Student: A lone phenylalanine sits on one helix of this site, with charged residues nearby. What does an antibody need to fit there? The target is a HEPN domain-containing protein from Nostocales: MEDYQAAFMERHTDTETLNPIRKIGAMHFGGVTIECLLKAIICNTLPGVTSQNLRTHSYAELLKQHNKLKSKIDNFSEVRKWLDQVENPMGQHFIDMRYSGIEPDELNYKRWLHAYQSIKSWLLRQATQL

The starting Fv is: VH: EVQLVESGGGLVQPGGSLRLSCAASGFTSRDYFMSWVRQAPGKGLEWVSVIYLEVDPLYADSVKGRFTISRHNSKNTLYLQMNSLRAEDTAVYYCARQDKNYMVWGQGTTVTVSS VL: DIVMTQSPSFLSASVGDRVTITCRASQGIKYYYAWYQQKPGKAPKLLIYATSKLLSGVPSRFSGSGSGTEFTLTISSLQPEDFATYYCQQVFFLAGFTFGQGTKLEIK

Tutor: Every structure and outcome here is a model's prediction, untested by experiment. Numbering runs sequentially along each chain. HC and LC mark the antibody's heavy and light chains; unlabelled residues are the target's.

Student: The first candidate is LC I29D/Y32F/F92L. LC I29 grazes N44 and T45, LC Y32 hydrogen-bonds to D3, and LC F92 rests against A40 and N44.

Tutor: It comes out far behind in the prediction, with no reliable placement. Losing the hydroxyl near D3 may hurt, but any of the three could be responsible.

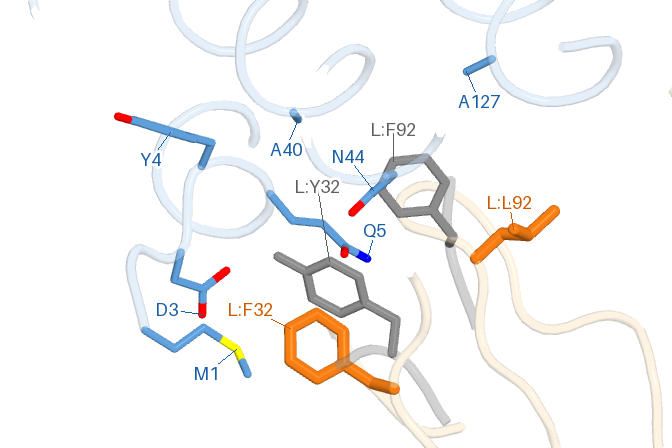
LC Y32F/F92L near D3, Q5 and N44, with old side chains gray, new ones orange and target residues blue. Throughout, dashed lines are the polar contacts of just the one model drawn; the description keeps to bonds found in a majority of the models.

Student: And LC Y33L/F93S? LC Y33 has no stable contact, while LC F93 lies against Q5, F8, L37, A40 and L124.

Tutor: A large predicted loss, again without a dependable pose. Perhaps this starting arrangement relies on the ring that serine lacks.

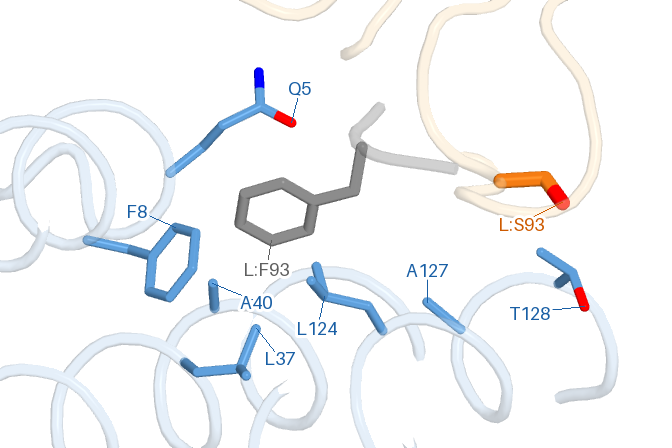
LC F93S overlaid on the earlier pose, near F8, L37 and L124.

Student: HC V55I with LC F93T/L94F changes that ring, plus HC V55 against S121 and LC L94 against L124.

Tutor: It is less likely to bind, by the model. The placement is too uncertain for contacts to explain why.

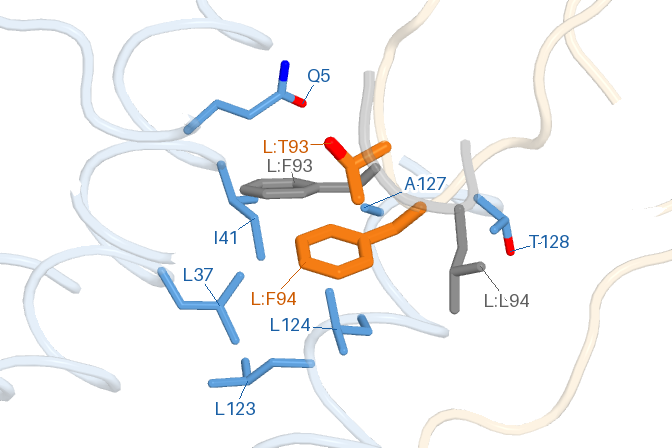
LC F93T/L94F overlaid on the earlier pose, near L37 and L124.

Student: What about HC N101R with LC F93N? HC N101 hydrogen-bonds to D3, and LC F93 covers the same patch as before.

Tutor: A predicted loss, with no trustworthy pose. Arginine could pair with D3 in principle, but asparagine is probably a poor match for that greasy patch.

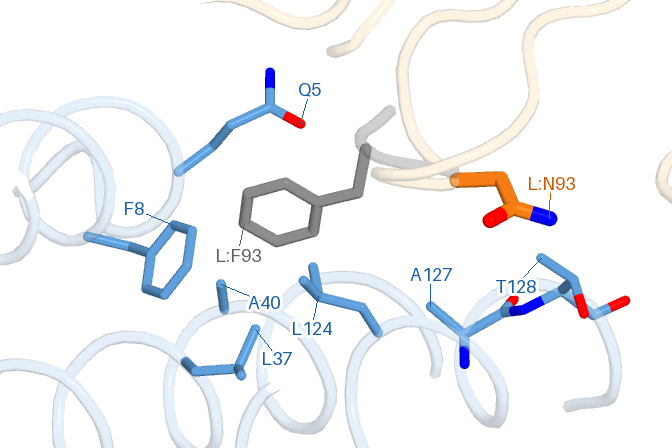
LC F93N overlaid on the earlier pose, near F8, L37 and L124.

Student: Next is HC Y52H with LC K30W/F93Y. HC Y52 and LC F93 both touch F8 and L124; LC K30 hydrogen-bonds to the backbone of C43, N44 and V49.

Tutor: This falls far behind in the prediction and has no settled pose. Keeping a ring at LC 93 is not enough in this combination, so the starting sequence remains the working design.

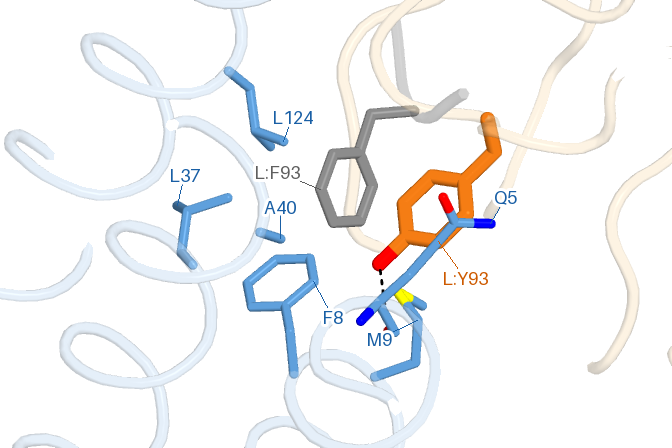
LC F93Y near Q5, F8 and L37.

Student: HC Y32L/Y52N removes two tyrosines, the first brushing M9, the second against F8 and L124.

Tutor: The prediction is about level. HC N52 only skims L124, but HC L32 reaches F8 and H12, and HC E54 gains a salt bridge with K120. These changes may offset each other.

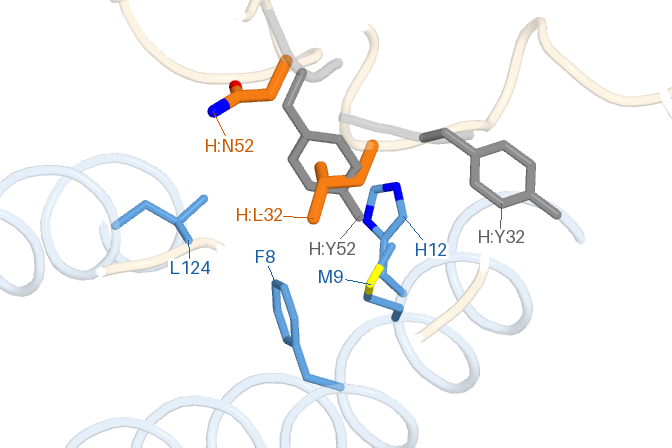
HC Y32L/Y52N near F8, H12 and L124.

Student: How does HC D31A/D56S/P57T fare? HC D31 lightly contacts M9 and T13, HC D56 grazes R125, and HC P57 makes no lasting contact.

Tutor: It comes out ahead in the prediction and becomes the working design. The pose shifts: HC A31 makes a backbone hydrogen bond with T13, HC S56 bonds to S121, and HC T57 brushes R125. Removing an acid near E16 may let the first heavy loop settle closer.

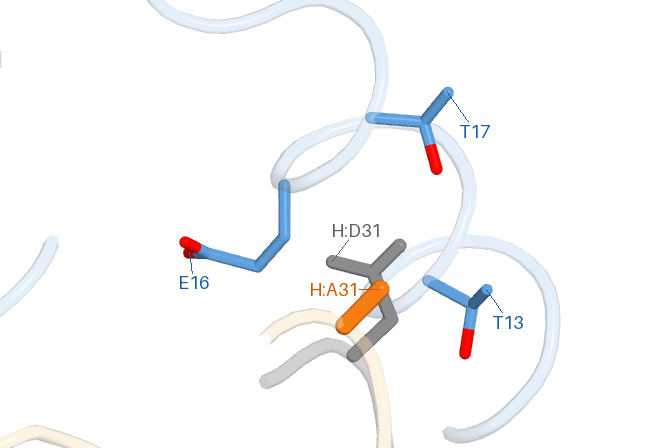
HC D31A near T13, E16 and T17, with the old binder overlaid on the new pose.

Student: From there, HC A31T/F33I? HC A31 has that T13 bond, and HC F33 spans F8, M9 and H12.

Tutor: The model makes it less likely to bind. The pose moves, HC T31 bonds to H12 instead, and HC I33 keeps only M9. A branched residue at HC 31 may displace the loop, though neither substitution is tested alone.

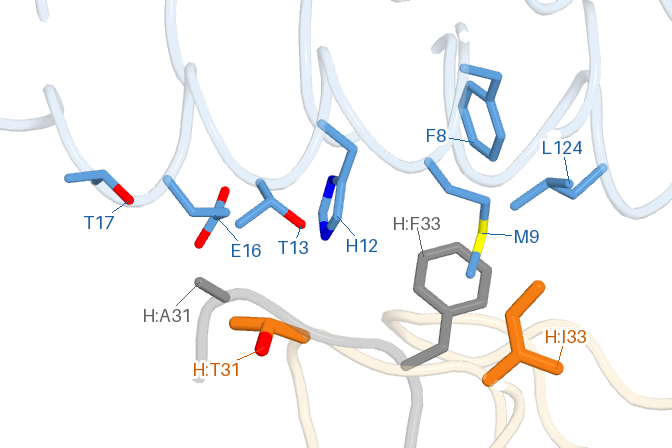
HC A31T/F33I near M9, H12 and E16.

Student: Then LC V91N/F93L. LC V91 has a backbone bond to Q5, and LC F93 now meets A40, I41, N44, T45 and A127.

Tutor: Essentially no predicted change. LC N91 keeps the bond, which needs no particular side chain, and LC L93 touches Q5, A40, I41 and A127. The ring appears dispensable in this pose.

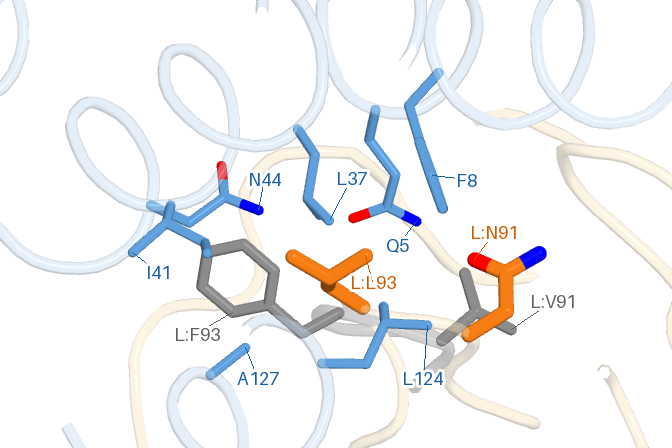
LC V91N/F93L near Q5, I41 and A127.

Student: In HC L53W/S56G, the leucine sits against Q117 and K120, and the serine bonds to S121.

Tutor: A tie in the prediction. The pose shifts and HC W53 lies on F8, M9 and H12, but the S121 bond goes, as does the salt bridge from HC R30 to E16. New packing seems merely to replace lost polar contacts.

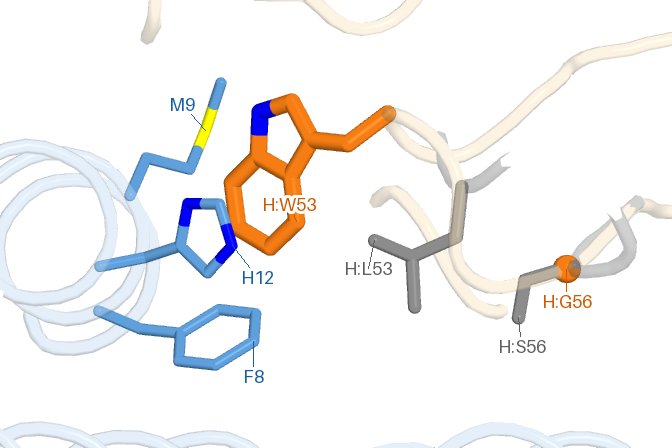
HC L53W/S56G near F8, M9 and H12, with the old binder overlaid on the new pose.

Student: HC F33P/L53D replaces the ring over F8, M9 and H12, and that same leucine beside Q117 and K120.

Tutor: A large predicted gain, giving a new working design. HC D53 forms a salt bridge with K120, despite lying near the like-charged E16. HC P33 retains M9 and H12, and HC Y52 regains F8. The charge pair plausibly helps, as may the room freed at HC 33.

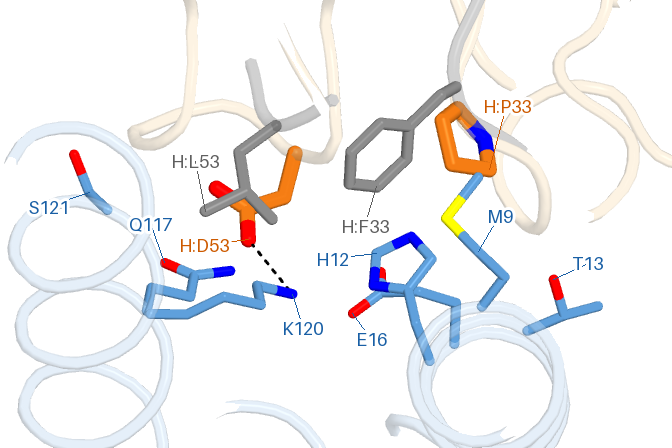
HC F33P/L53D near M9, H12, E16 and K120.

Student: What of HC R30Y/Y52W? HC R30 bonds to the backbone of E16 and N19; HC Y52 touches F8, H12 and L124.

Tutor: Neither ahead nor behind in the prediction. HC W52 keeps those contacts and adds M9, while HC Y30 just grazes E16 and HC P33 loses M9 and H12. The larger ring may simply take over its neighbour's role.

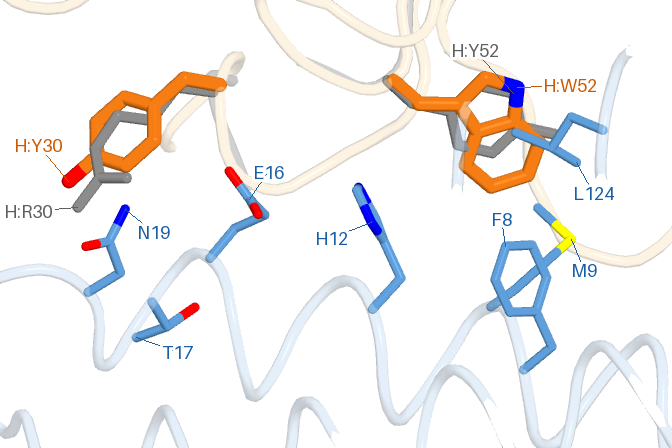
HC R30Y/Y52W near F8, H12 and E16.

Student: Now HC L58F with LC F93G. HC L58 leans on L124 and R125; LC F93 touches A127 and has a backbone bond to Q5.

Tutor: It is more likely to bind, by the model, and is carried forward. HC F58 meets the same pair, perhaps covering them more fully, while LC G93 makes no consistent contact. The antibody apparently no longer depends on that light-chain ring, though the credit cannot be divided.

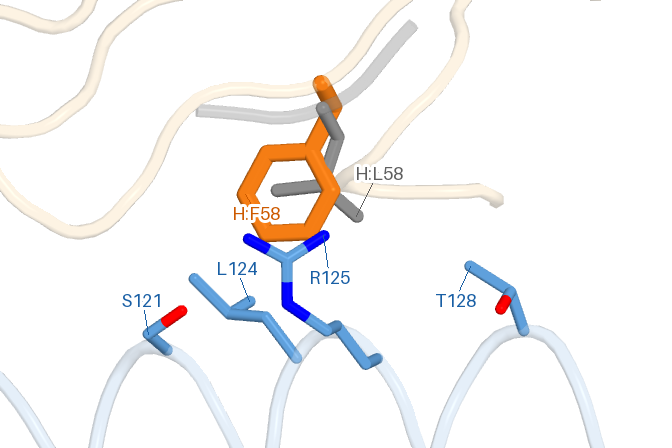
HC L58F near L124 and R125.

Student: And HC A31V/D99R with LC Y31F? HC A31 bonds to T13, HC D99 skims M9, and LC Y31 hydrogen-bonds to D3.

Tutor: It comes out behind in the prediction. HC V31 keeps its bond and adds packing, but LC F31 cannot hydrogen-bond to D3. HC R99 pairs with E10 while HC K100 loses that salt bridge, suggesting the extra positive charge only competes.

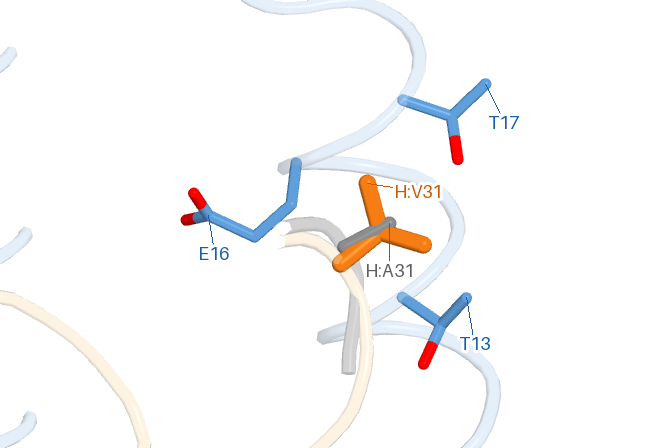
HC A31V near T13, E16 and T17.

Student: HC P33V/N101Y changes the proline against M9 and H12, and an asparagine that now has no steady partner.

Tutor: A predicted gain, so this is the working design. HC Y101 hydrogen-bonds to D3, and HC V33 keeps only M9. Tyrosine's longer reach is a plausible reason, though the valine may contribute.

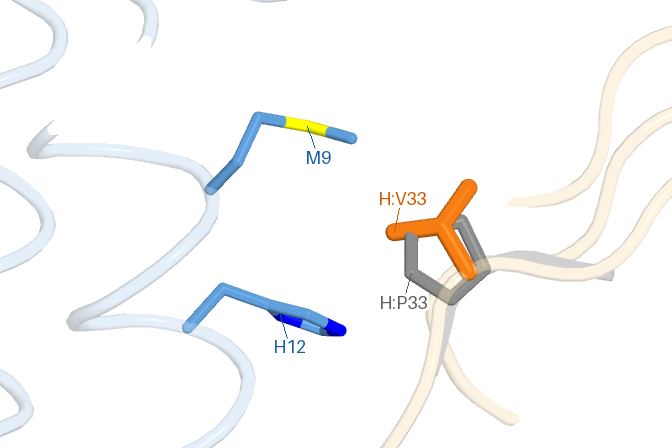
HC P33V near M9 and H12.

Student: What happens with HC A31D/D53Q? HC A31 bonds to T13 and nestles against E16 and T17; HC D53 pairs with K120.

Tutor: By the model, it is much less likely to bind. HC D31 adds a hydrogen bond to T17, and HC Q53 bonds to Q117 and K120. Yet an acid now touches E16 and the K120 salt bridge is gone, which probably outweighs the new bonds.

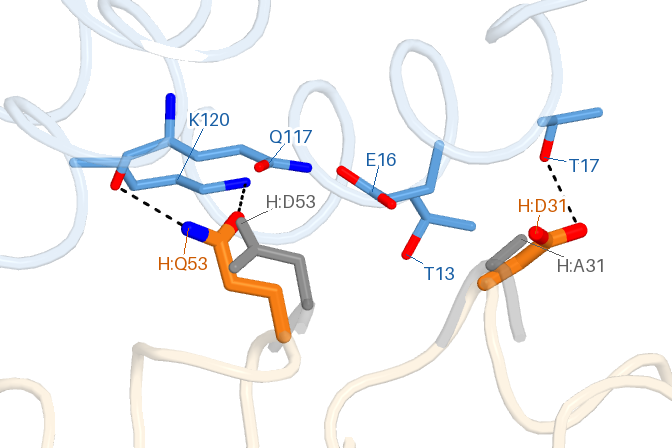
HC A31D/D53Q near E16, T17 and K120.

Student: And LC K30N/Y31K? LC K30 hydrogen-bonds to N44, and LC Y31 to D3.

Tutor: The prediction hardly moves. LC K31 forms a salt bridge with D3 while LC N30 only brushes N44, possibly an even trade.

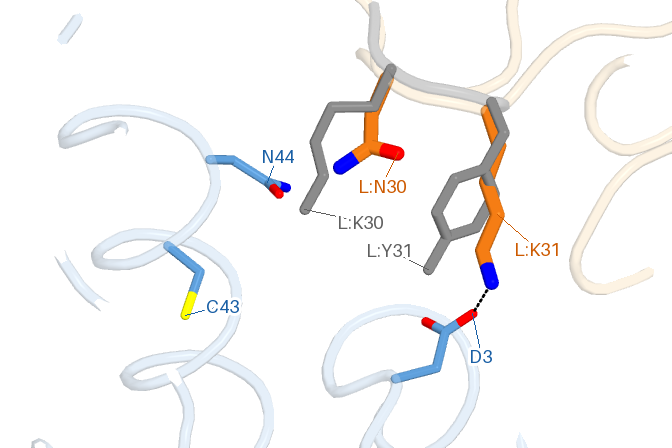
LC K30N/Y31K near D3 and N44.

Student: Which design is best overall?

Tutor: The one carrying HC D31A/F33V/L53D/D56S/P57T/L58F/N101Y and LC F93G. It comes out far ahead of the start in the prediction, with a confidently modelled interface: VH: EVQLVESGGGLVQPGGSLRLSCAASGFTSRAYVMSWVRQAPGKGLEWVSVIYDEVSTFYADSVKGRFTISRHNSKNTLYLQMNSLRAEDTAVYYCARQDKYYMVWGQGTTVTVSS VL: DIVMTQSPSFLSASVGDRVTITCRASQGIKYYYAWYQQKPGKAPKLLIYATSKLLSGVPSRFSGSGSGTEFTLTISSLQPEDFATYYCQQVFGLAGFTFGQGTKLEIK

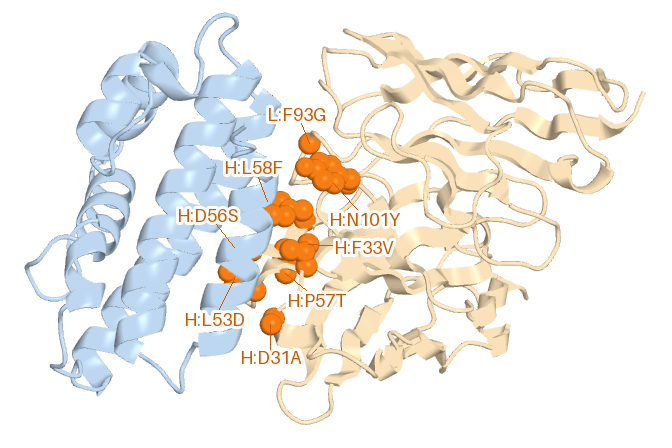
The final complex, target pale blue and binder pale orange, with side chains that differ from the start as orange spheres.

Student: So what does this target want?

Tutor: The predictions favor nonpolar cover over its helices, with matched charges around it. HC Y52 and LC L94 cover F8 and L124, a ring at HC 58 meets L124 and R125, and a compact residue at HC 33 sits on M9. An acid at HC 53 pairs with K120, and HC K100 with E10. Tyrosines at HC 101, LC 31 and LC 32 donate hydrogen bonds to D3, and alanine suits HC 31 beside T13 and E16.

They disfavor candidates with an acid or a branched residue at HC 31, no charge at HC 53 once the bridge has formed, or a second base competing for E10. Replacing LC F93 goes with losses in the starting pose but is tolerated later. Since substitutions always come in groups here, each preference is an inference.